# Tuning a minibinder against a helix-turn-helix protein

The starting design is a 63-residue minibinder that rests its second and third helices against a helix-turn-helix protein from Gammaproteobacteria. All structures and binding changes here come from a computational model, and none is measured.

Target sequence, possibly a single domain: MPTLRPIKPTERSAQREHLEQALANGDVTIGQAIKTIRRDWMGIPQKRMAEIAGISVGTLSSIERDSGNVTVANINRVLRVFGGYLNIRLK

Starting design: PTDREYFNMLMEELRGQDVDLSDFVDAAYAFIKKNIGDVLSEDEIDDLTYQFKDWYIDWKLAQ

Predicted structure:
Amino acid sequence: MPTLRPIKPTERSAQREHLEQALANGDVTIGQAIKTIRRDWMGIPQKRMAEIAGISVGTLSSIERDSGNVTVANINRVLRVFGGYLNIRLK
Amino acid sequence: PTDREYFNMLMEELRGQDVDLSDFVDAAYAFIKKNIGDVLSEDEIDDLTYQFKDWYIDWKLAQ
């Protein structure tokens, strides 16, 4: 695994596709995906990420661990930091 | 110009835009590569992009 540096912008498309496929296959959870984006892609500590998103660090930790009382609103607050959003797929 | 002065130039270019962190990182990488990239290695471009990202986070949290 790389250090706390972000991945290169030119690598983002491939990494995004891999993560989206892993989510679609059930190989990663939404919480695991958020942690990957925050830690491995962007290199942001939880404390700073939570402050940007407007939630507590405990809430962000719960989201990343798929535990506790996690709300759609809080997931969207986190995803918005990266230009993302929660979606529903129908066939 | 210093690294901080280049950062301020980028912030002026982005003023008034709704920029999430992913868009900022992309913009910073492109800006650094275009304006300083001839004198930086790939690792130095990445390091400076990281520095710009950290300064941008500081700026957002100070608003």

On binder helix 2, L21 nestles against target M42, I44 and V81, while D26 forms a salt bridge with target R12. Binder helix 3 runs from the target's N-terminal segment to target R48, which pairs with binder D54 and D58. Nearby, binder I57 and L61 cover target I52.

Each mutant is built from and compared with the template, meaning the best design so far.

## 1. Y29I+D58M

Problem: Binder Y29 rests on target P9, and binder D58 pairs with target R48. If the binder carried Y29I+D58M, would its predicted binding get stronger?

Solution: No, it is predicted to weaken sharply, and the model finds no reliable pose. Methionine cannot replace aspartate's charge, a plausible cause, although losing the aromatic ring may also matter.

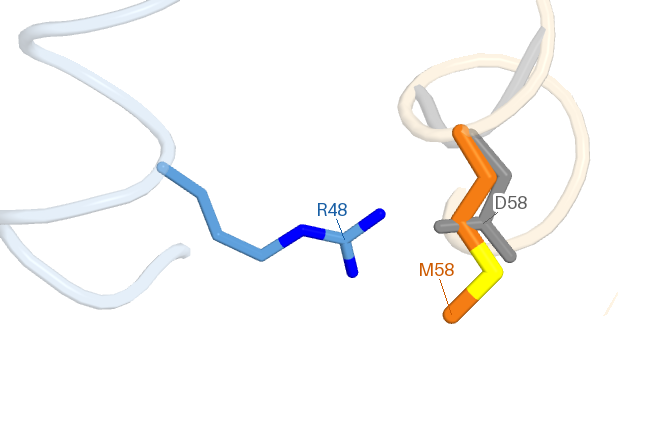
D58M laid onto the template's pose near target R48, with the old side chain gray, the new one orange and the target blue. Dashes in these pictures mark polar contacts in a single prediction; some don't hold up in repeat predictions, and the text doesn't count them.

## 2. L21F

Problem: Binder L21 touches target M42, I44 and V81, and its backbone hydrogen-bonds to that of V81. If we swap in L21F, does the modelled binder hold on any differently?

Solution: Yes, it is predicted to lose hold, and its placement becomes uncertain. Phenylalanine is hydrophobic too, so the trouble probably lies in size or shape.

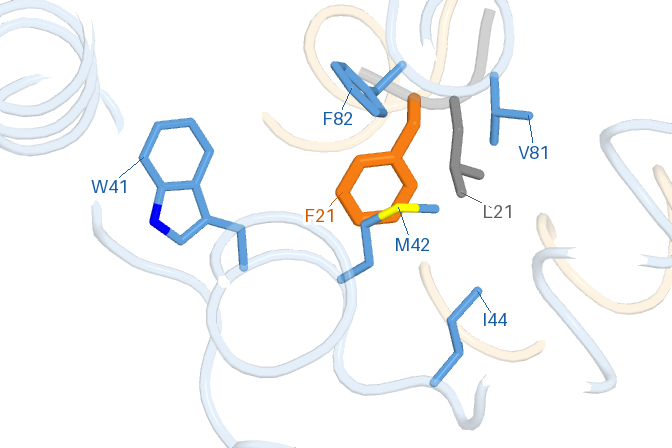
L21F among target W41, M42, I44, V81 and F82.

## 3. L21Y

Problem: L21Y puts tyrosine where the same leucine meets target M42, I44 and V81. Would this mutant be expected to bind better or worse than the template?

Solution: Far worse in the prediction, with no dependable pose. Tyrosine combines a bulky ring with a hydroxyl that may be costly to bury in this nonpolar patch.

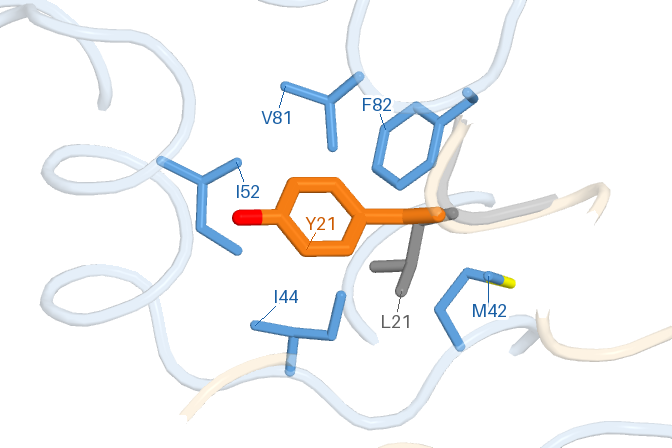
L21Y overlaid on the template's pose, near target M42, I44 and V81.

## 4. L61Y

Problem: Near the binder's C-terminus, L61 lies against target E51 and I52. Does L61Y leave predicted binding better or worse than the template's?

Solution: Much worse, according to the model, which cannot settle on a placement. A rigid ring may fit this spot less well than leucine's compact, branched tip.

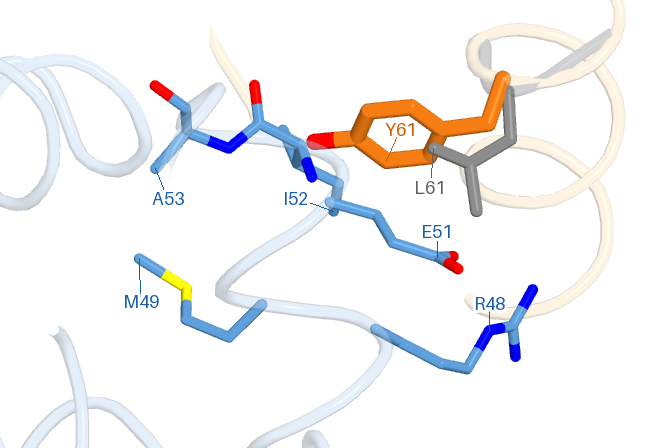
L61Y laid onto the template's pose beside target R48, E51 and I52.

## 5. D20F+D54Q

Problem: Binder loop residue D20 touches target F82 and G83, while binder D54 makes a salt bridge and a backbone hydrogen bond with target R48. Predicted gain, loss or no change from D20F+D54Q?

Solution: A predicted loss, with the pose left unclear. Removing negative charge near an arginine-bearing surface could explain it, but neither substitution is tested alone.

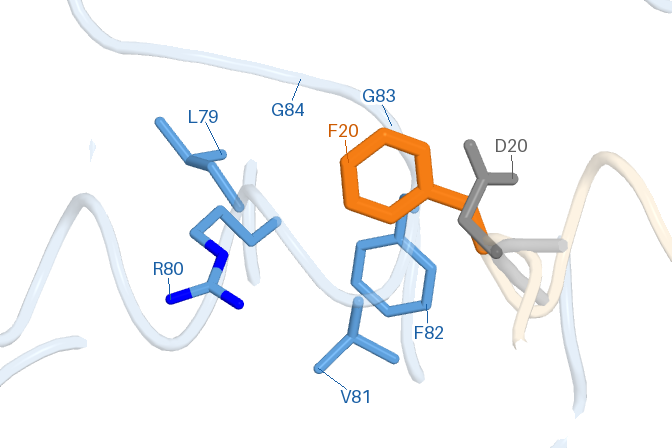
D20F superimposed on the template's pose near target V81, F82 and G83.

## 6. D47Y+Y50V

Problem: Binder D47 forms a salt bridge with target R5, and binder Y50 leans on target P6. If the binder carried D47Y+Y50V, would its computed binding get stronger?

Solution: No, it is expected to weaken instead, and no trustworthy pose emerges. Aromatic rings often pack well against proline, so the missing ring at 50 is as plausible a cause as the missing charge at 47.

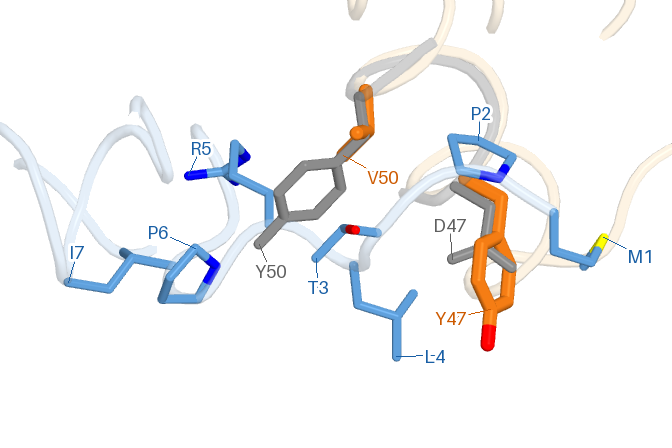
D47Y+Y50V beside the target's N-terminal residues, including R5, P6 and I7.

## 7. D46A+D58A

Problem: Binder D46 touches target K8, and binder D58 pairs with target R48. If we swap in D46A+D58A, does the predicted grip change?

Solution: Yes, the modelled binder loses much of its hold and has no clear placement. Alanine offers neither charge nor reach. Suspicion falls on losing D58 again, though again it changes alongside another residue.

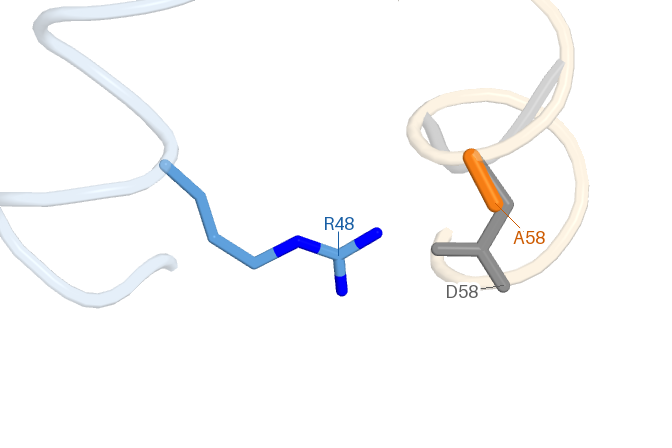
D58A overlaid on the template's pose, facing target R48.

## 8. E42S+D47E+L61W

Problem: Binder E42 has no lasting target contact, binder D47 pairs with target R5, and binder L61 meets target E51 and I52. Would E42S+D47E+L61W be predicted to bind better or worse than the template?

Solution: Far worse in the model, with the pose unresolved. The large tryptophan is a reasonable suspect given L61Y, but the other substitutions cannot be cleared.

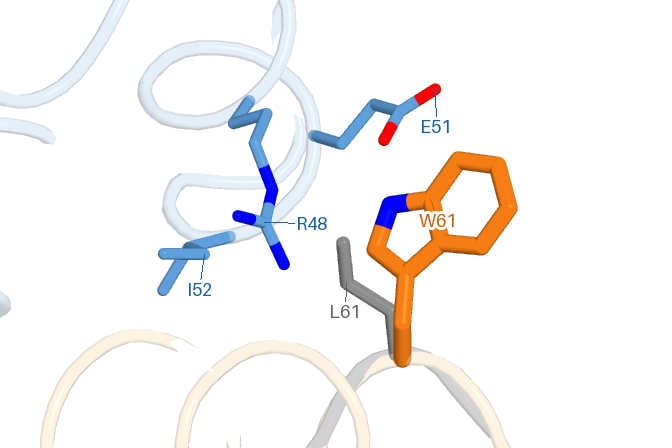
L61W laid onto the template's pose near target R48, E51 and I52.

## 9. I57F+D58I

Problem: Binder I57 sits among target I44, R48 and I52, next to the salt bridge from binder D58 to target R48. Does I57F+D58I leave computed binding better or worse?

Solution: Much worse, the model predicts, and it offers no firm pose. Crowding at 57, lost charge at 58 or both could be responsible. The starting design remains the template.

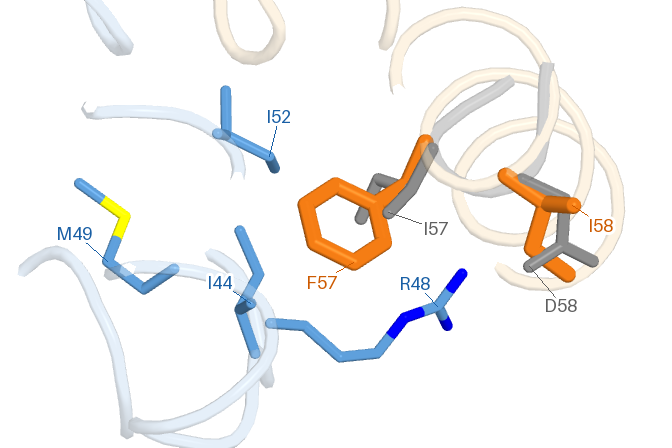
I57F+D58I superimposed on the template's pose by target I44, R48 and I52.

## 10. V25I+K53M

Problem: Binder V25 touches target R12 and M42, and binder K53 hydrogen-bonds to the backbone of target M42. Predicted gain, loss or no change from V25I+K53M?

Solution: A predicted gain, and this mutant becomes the template. Binder I25 meets target P9 and M42, binder M53 lies against target I44, and binder D43 and D46 gain salt bridges with target K8. Better nonpolar packing may help, though the credit cannot be divided.

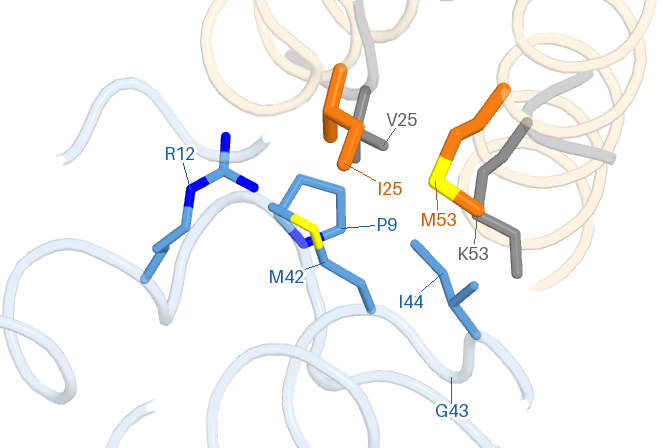
V25I+K53M with target P9, R12, M42 and I44.

## 11. S22V

Problem: Binder S22 hydrogen-bonds through its backbone to target R12 and through its hydroxyl to the backbone of target F82. If the binder carried S22V, would predicted binding get stronger?

Solution: No, it is predicted to weaken. Valine touches target M42 and F82, but the hydrogen bonds disappear, as do the salt bridges to target K8 and binder I25's contact with target P9. Nonpolar packing seems a poor substitute for hydrogen bonding here.

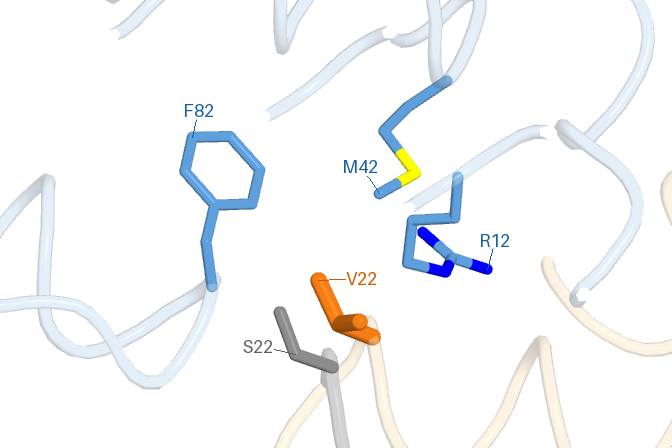
S22V beside target R12, M42 and F82.

## 12. S22N+D54E+K60L

Problem: In this template, binder S22 bonds to target R12 and F82, binder D54 only grazes target R48, and binder K60 has no stable target contact. If we swap in S22N+D54E+K60L, does the modelled hold change?

Solution: Yes, it is predicted to hold on better, and all three substitutions carry forward. Binder N22 keeps serine's hydrogen bonds and adds a side-chain bond to target R12, while the longer binder E54 forms a salt bridge with target R48. Binder I25 slips off target P9. Either polar gain could explain the result, and a role for K60L is not excluded.

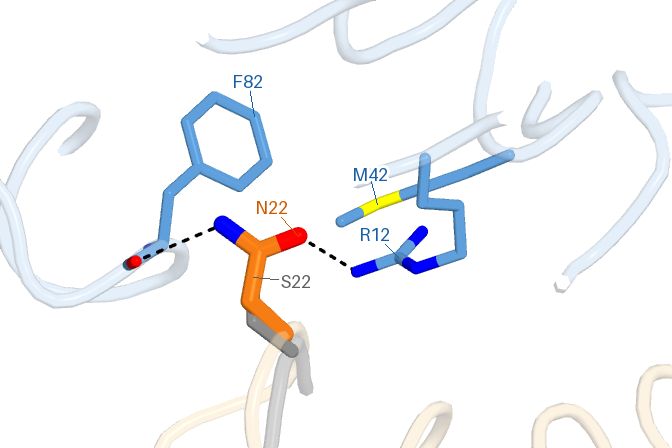
S22N with target R12, M42 and F82.

## 13. L21P+I25F+D46V

Problem: Binder L21 contacts target M42 and V81, binder I25 touches target R12 and M42, and binder D46 pairs with target K8 while touching target P9. Would L21P+I25F+D46V be expected to bind better or worse than the template?

Solution: Far worse by prediction, without a convincing pose. Proline lacks an amide hydrogen and may disrupt the backbone bond to target V81. Extra bulk at 25 and lost charge at 46 could also contribute.

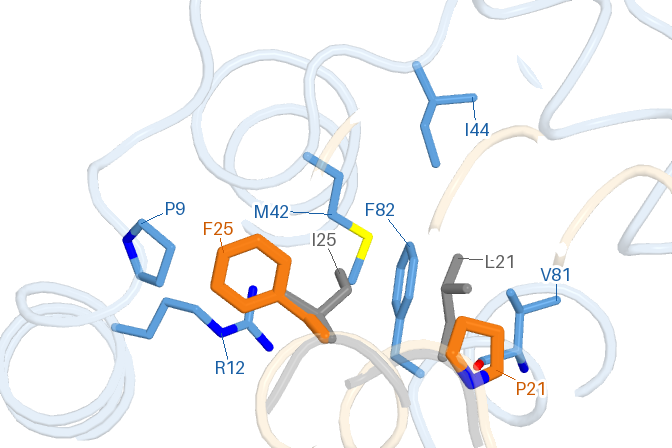
L21P+I25F overlaid on the template's pose near target R12, M42 and V81.

## 14. N22M+L61M

Problem: Binder N22 hydrogen-bonds to target R12 and F82, and binder L61 covers target E51 and I52. Does N22M+L61M leave predicted binding better or worse?

Solution: Much worse in the model. Binder M22 touches target R12, M42 and F82 without hydrogen bonding, and binder M61 keeps target E51 but loses I52. Binder D46 and T49 also leave target P9, and binder I25 leaves target R12. The missing hydrogen bonds echo S22V and are a likely contributor.

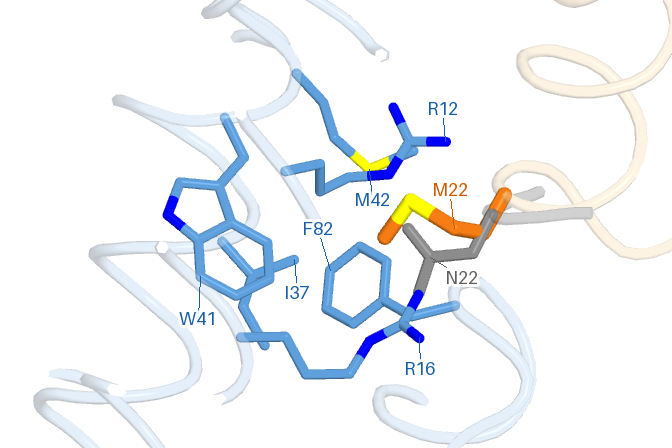
N22M among target R12, W41, M42 and F82.

## 15. A27L

Problem: Binder A27, on helix 2, makes no consistent contact with the target. Predicted gain, loss or no change from A27L?

Solution: A predicted gain, so A27L joins the template. Leucine makes no consistent target contact either, so the contacts do not explain the result. It might improve the binder's own packing.

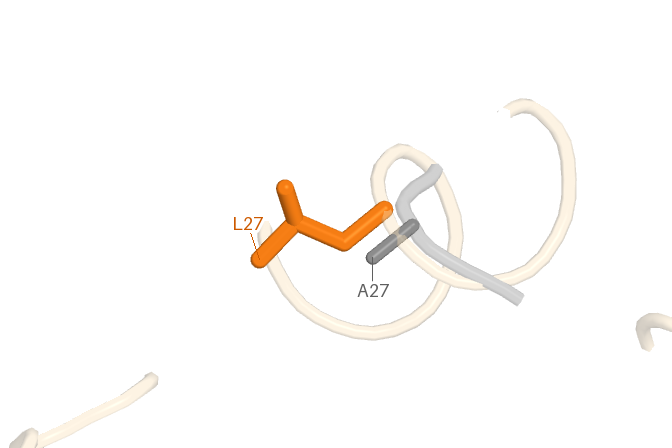
A27L, with no target residue near enough to draw.

## 16. L10F+E42Q

Problem: Neither L10 on binder helix 1 nor E42 on binder helix 3 steadily touches the target. If the binder carried L10F+E42Q, would computed binding get stronger?

Solution: Yes, it is predicted to strengthen, and both substitutions are kept. Binder F10 stays out of the interface and binder Q42 merely brushes target T10, so the contacts offer little explanation.

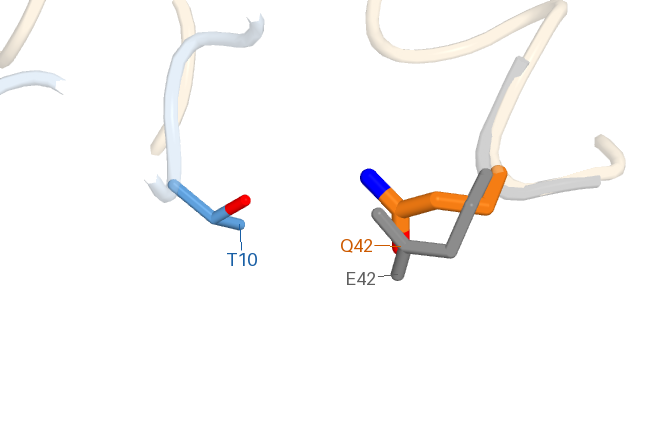
E42Q near target T10.

## 17. L21H+L61M

Problem: Binder L21 sits against target M42 and V81, and binder L61 against target E51 and I52. If we swap in L21H+L61M, does the predicted hold change?

Solution: Yes, the modelled hold weakens greatly, no reliable pose remains, and the template stands. Histidine's polar ring probably suits the nonpolar patch poorly, though L61M may share the blame.

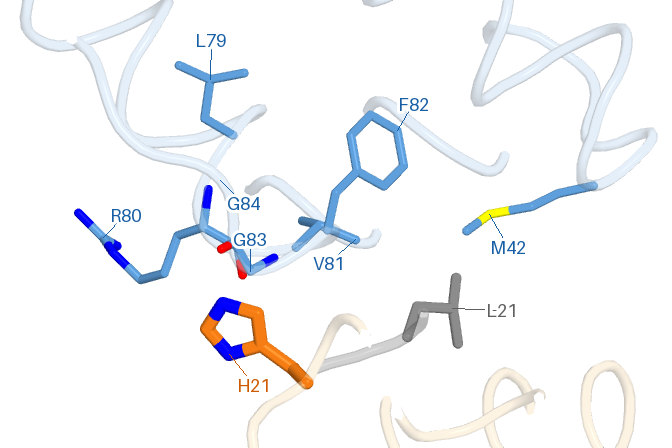
L21H laid onto the template's pose beside target M42, V81 and F82.

## The resulting design

The best design is mutant 16, which is predicted to bind far better than the start and has a confidently modelled interface. Altogether it carries L10F+S22N+V25I+A27L+E42Q+K53M+D54E+K60L.

Final sequence: PTDREYFNMFMEELRGQDVDLNDFIDLAYAFIKKNIGDVLSQDEIDDLTYQFMEWYIDWLLAQ

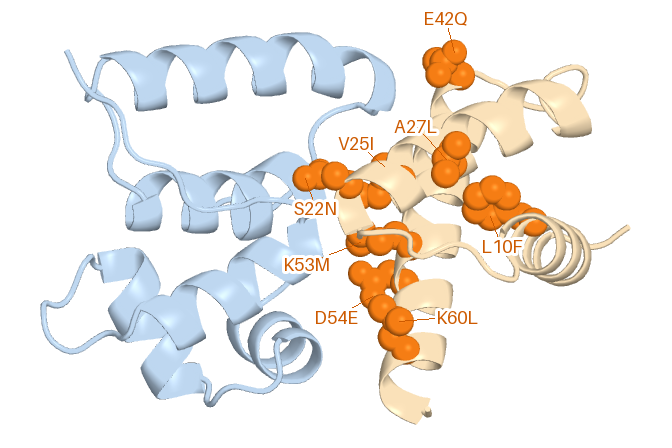
The final complex, with the target pale blue, the binder pale orange and side chains that differ from the start as orange spheres.

## What this target wants

The predictions favor medium-sized nonpolar side chains across target M42, I44, I52 and V81, supplied by binder L21, I25, M53, I57 and L61. Aromatic rings appear better placed at binder Y29 and Y50, against the target's N-terminal prolines.

Around that patch, they favor matched polar groups: a hydrogen-bonding residue such as asparagine at binder 22 for target R12 and the F82 backbone, and acids at binder 54 and 58 for target R48. The evidence for those acids comes only from combined substitutions, and binder D26 keeps its salt bridge with target R12 without ever being varied.

The clearest things to avoid, on these predictions, are aromatic rings at binder 21 and 61 and nonpolar side chains at 22. Every mutant that gives up binder D58 also fares far worse, so the safer choice is to keep that charge.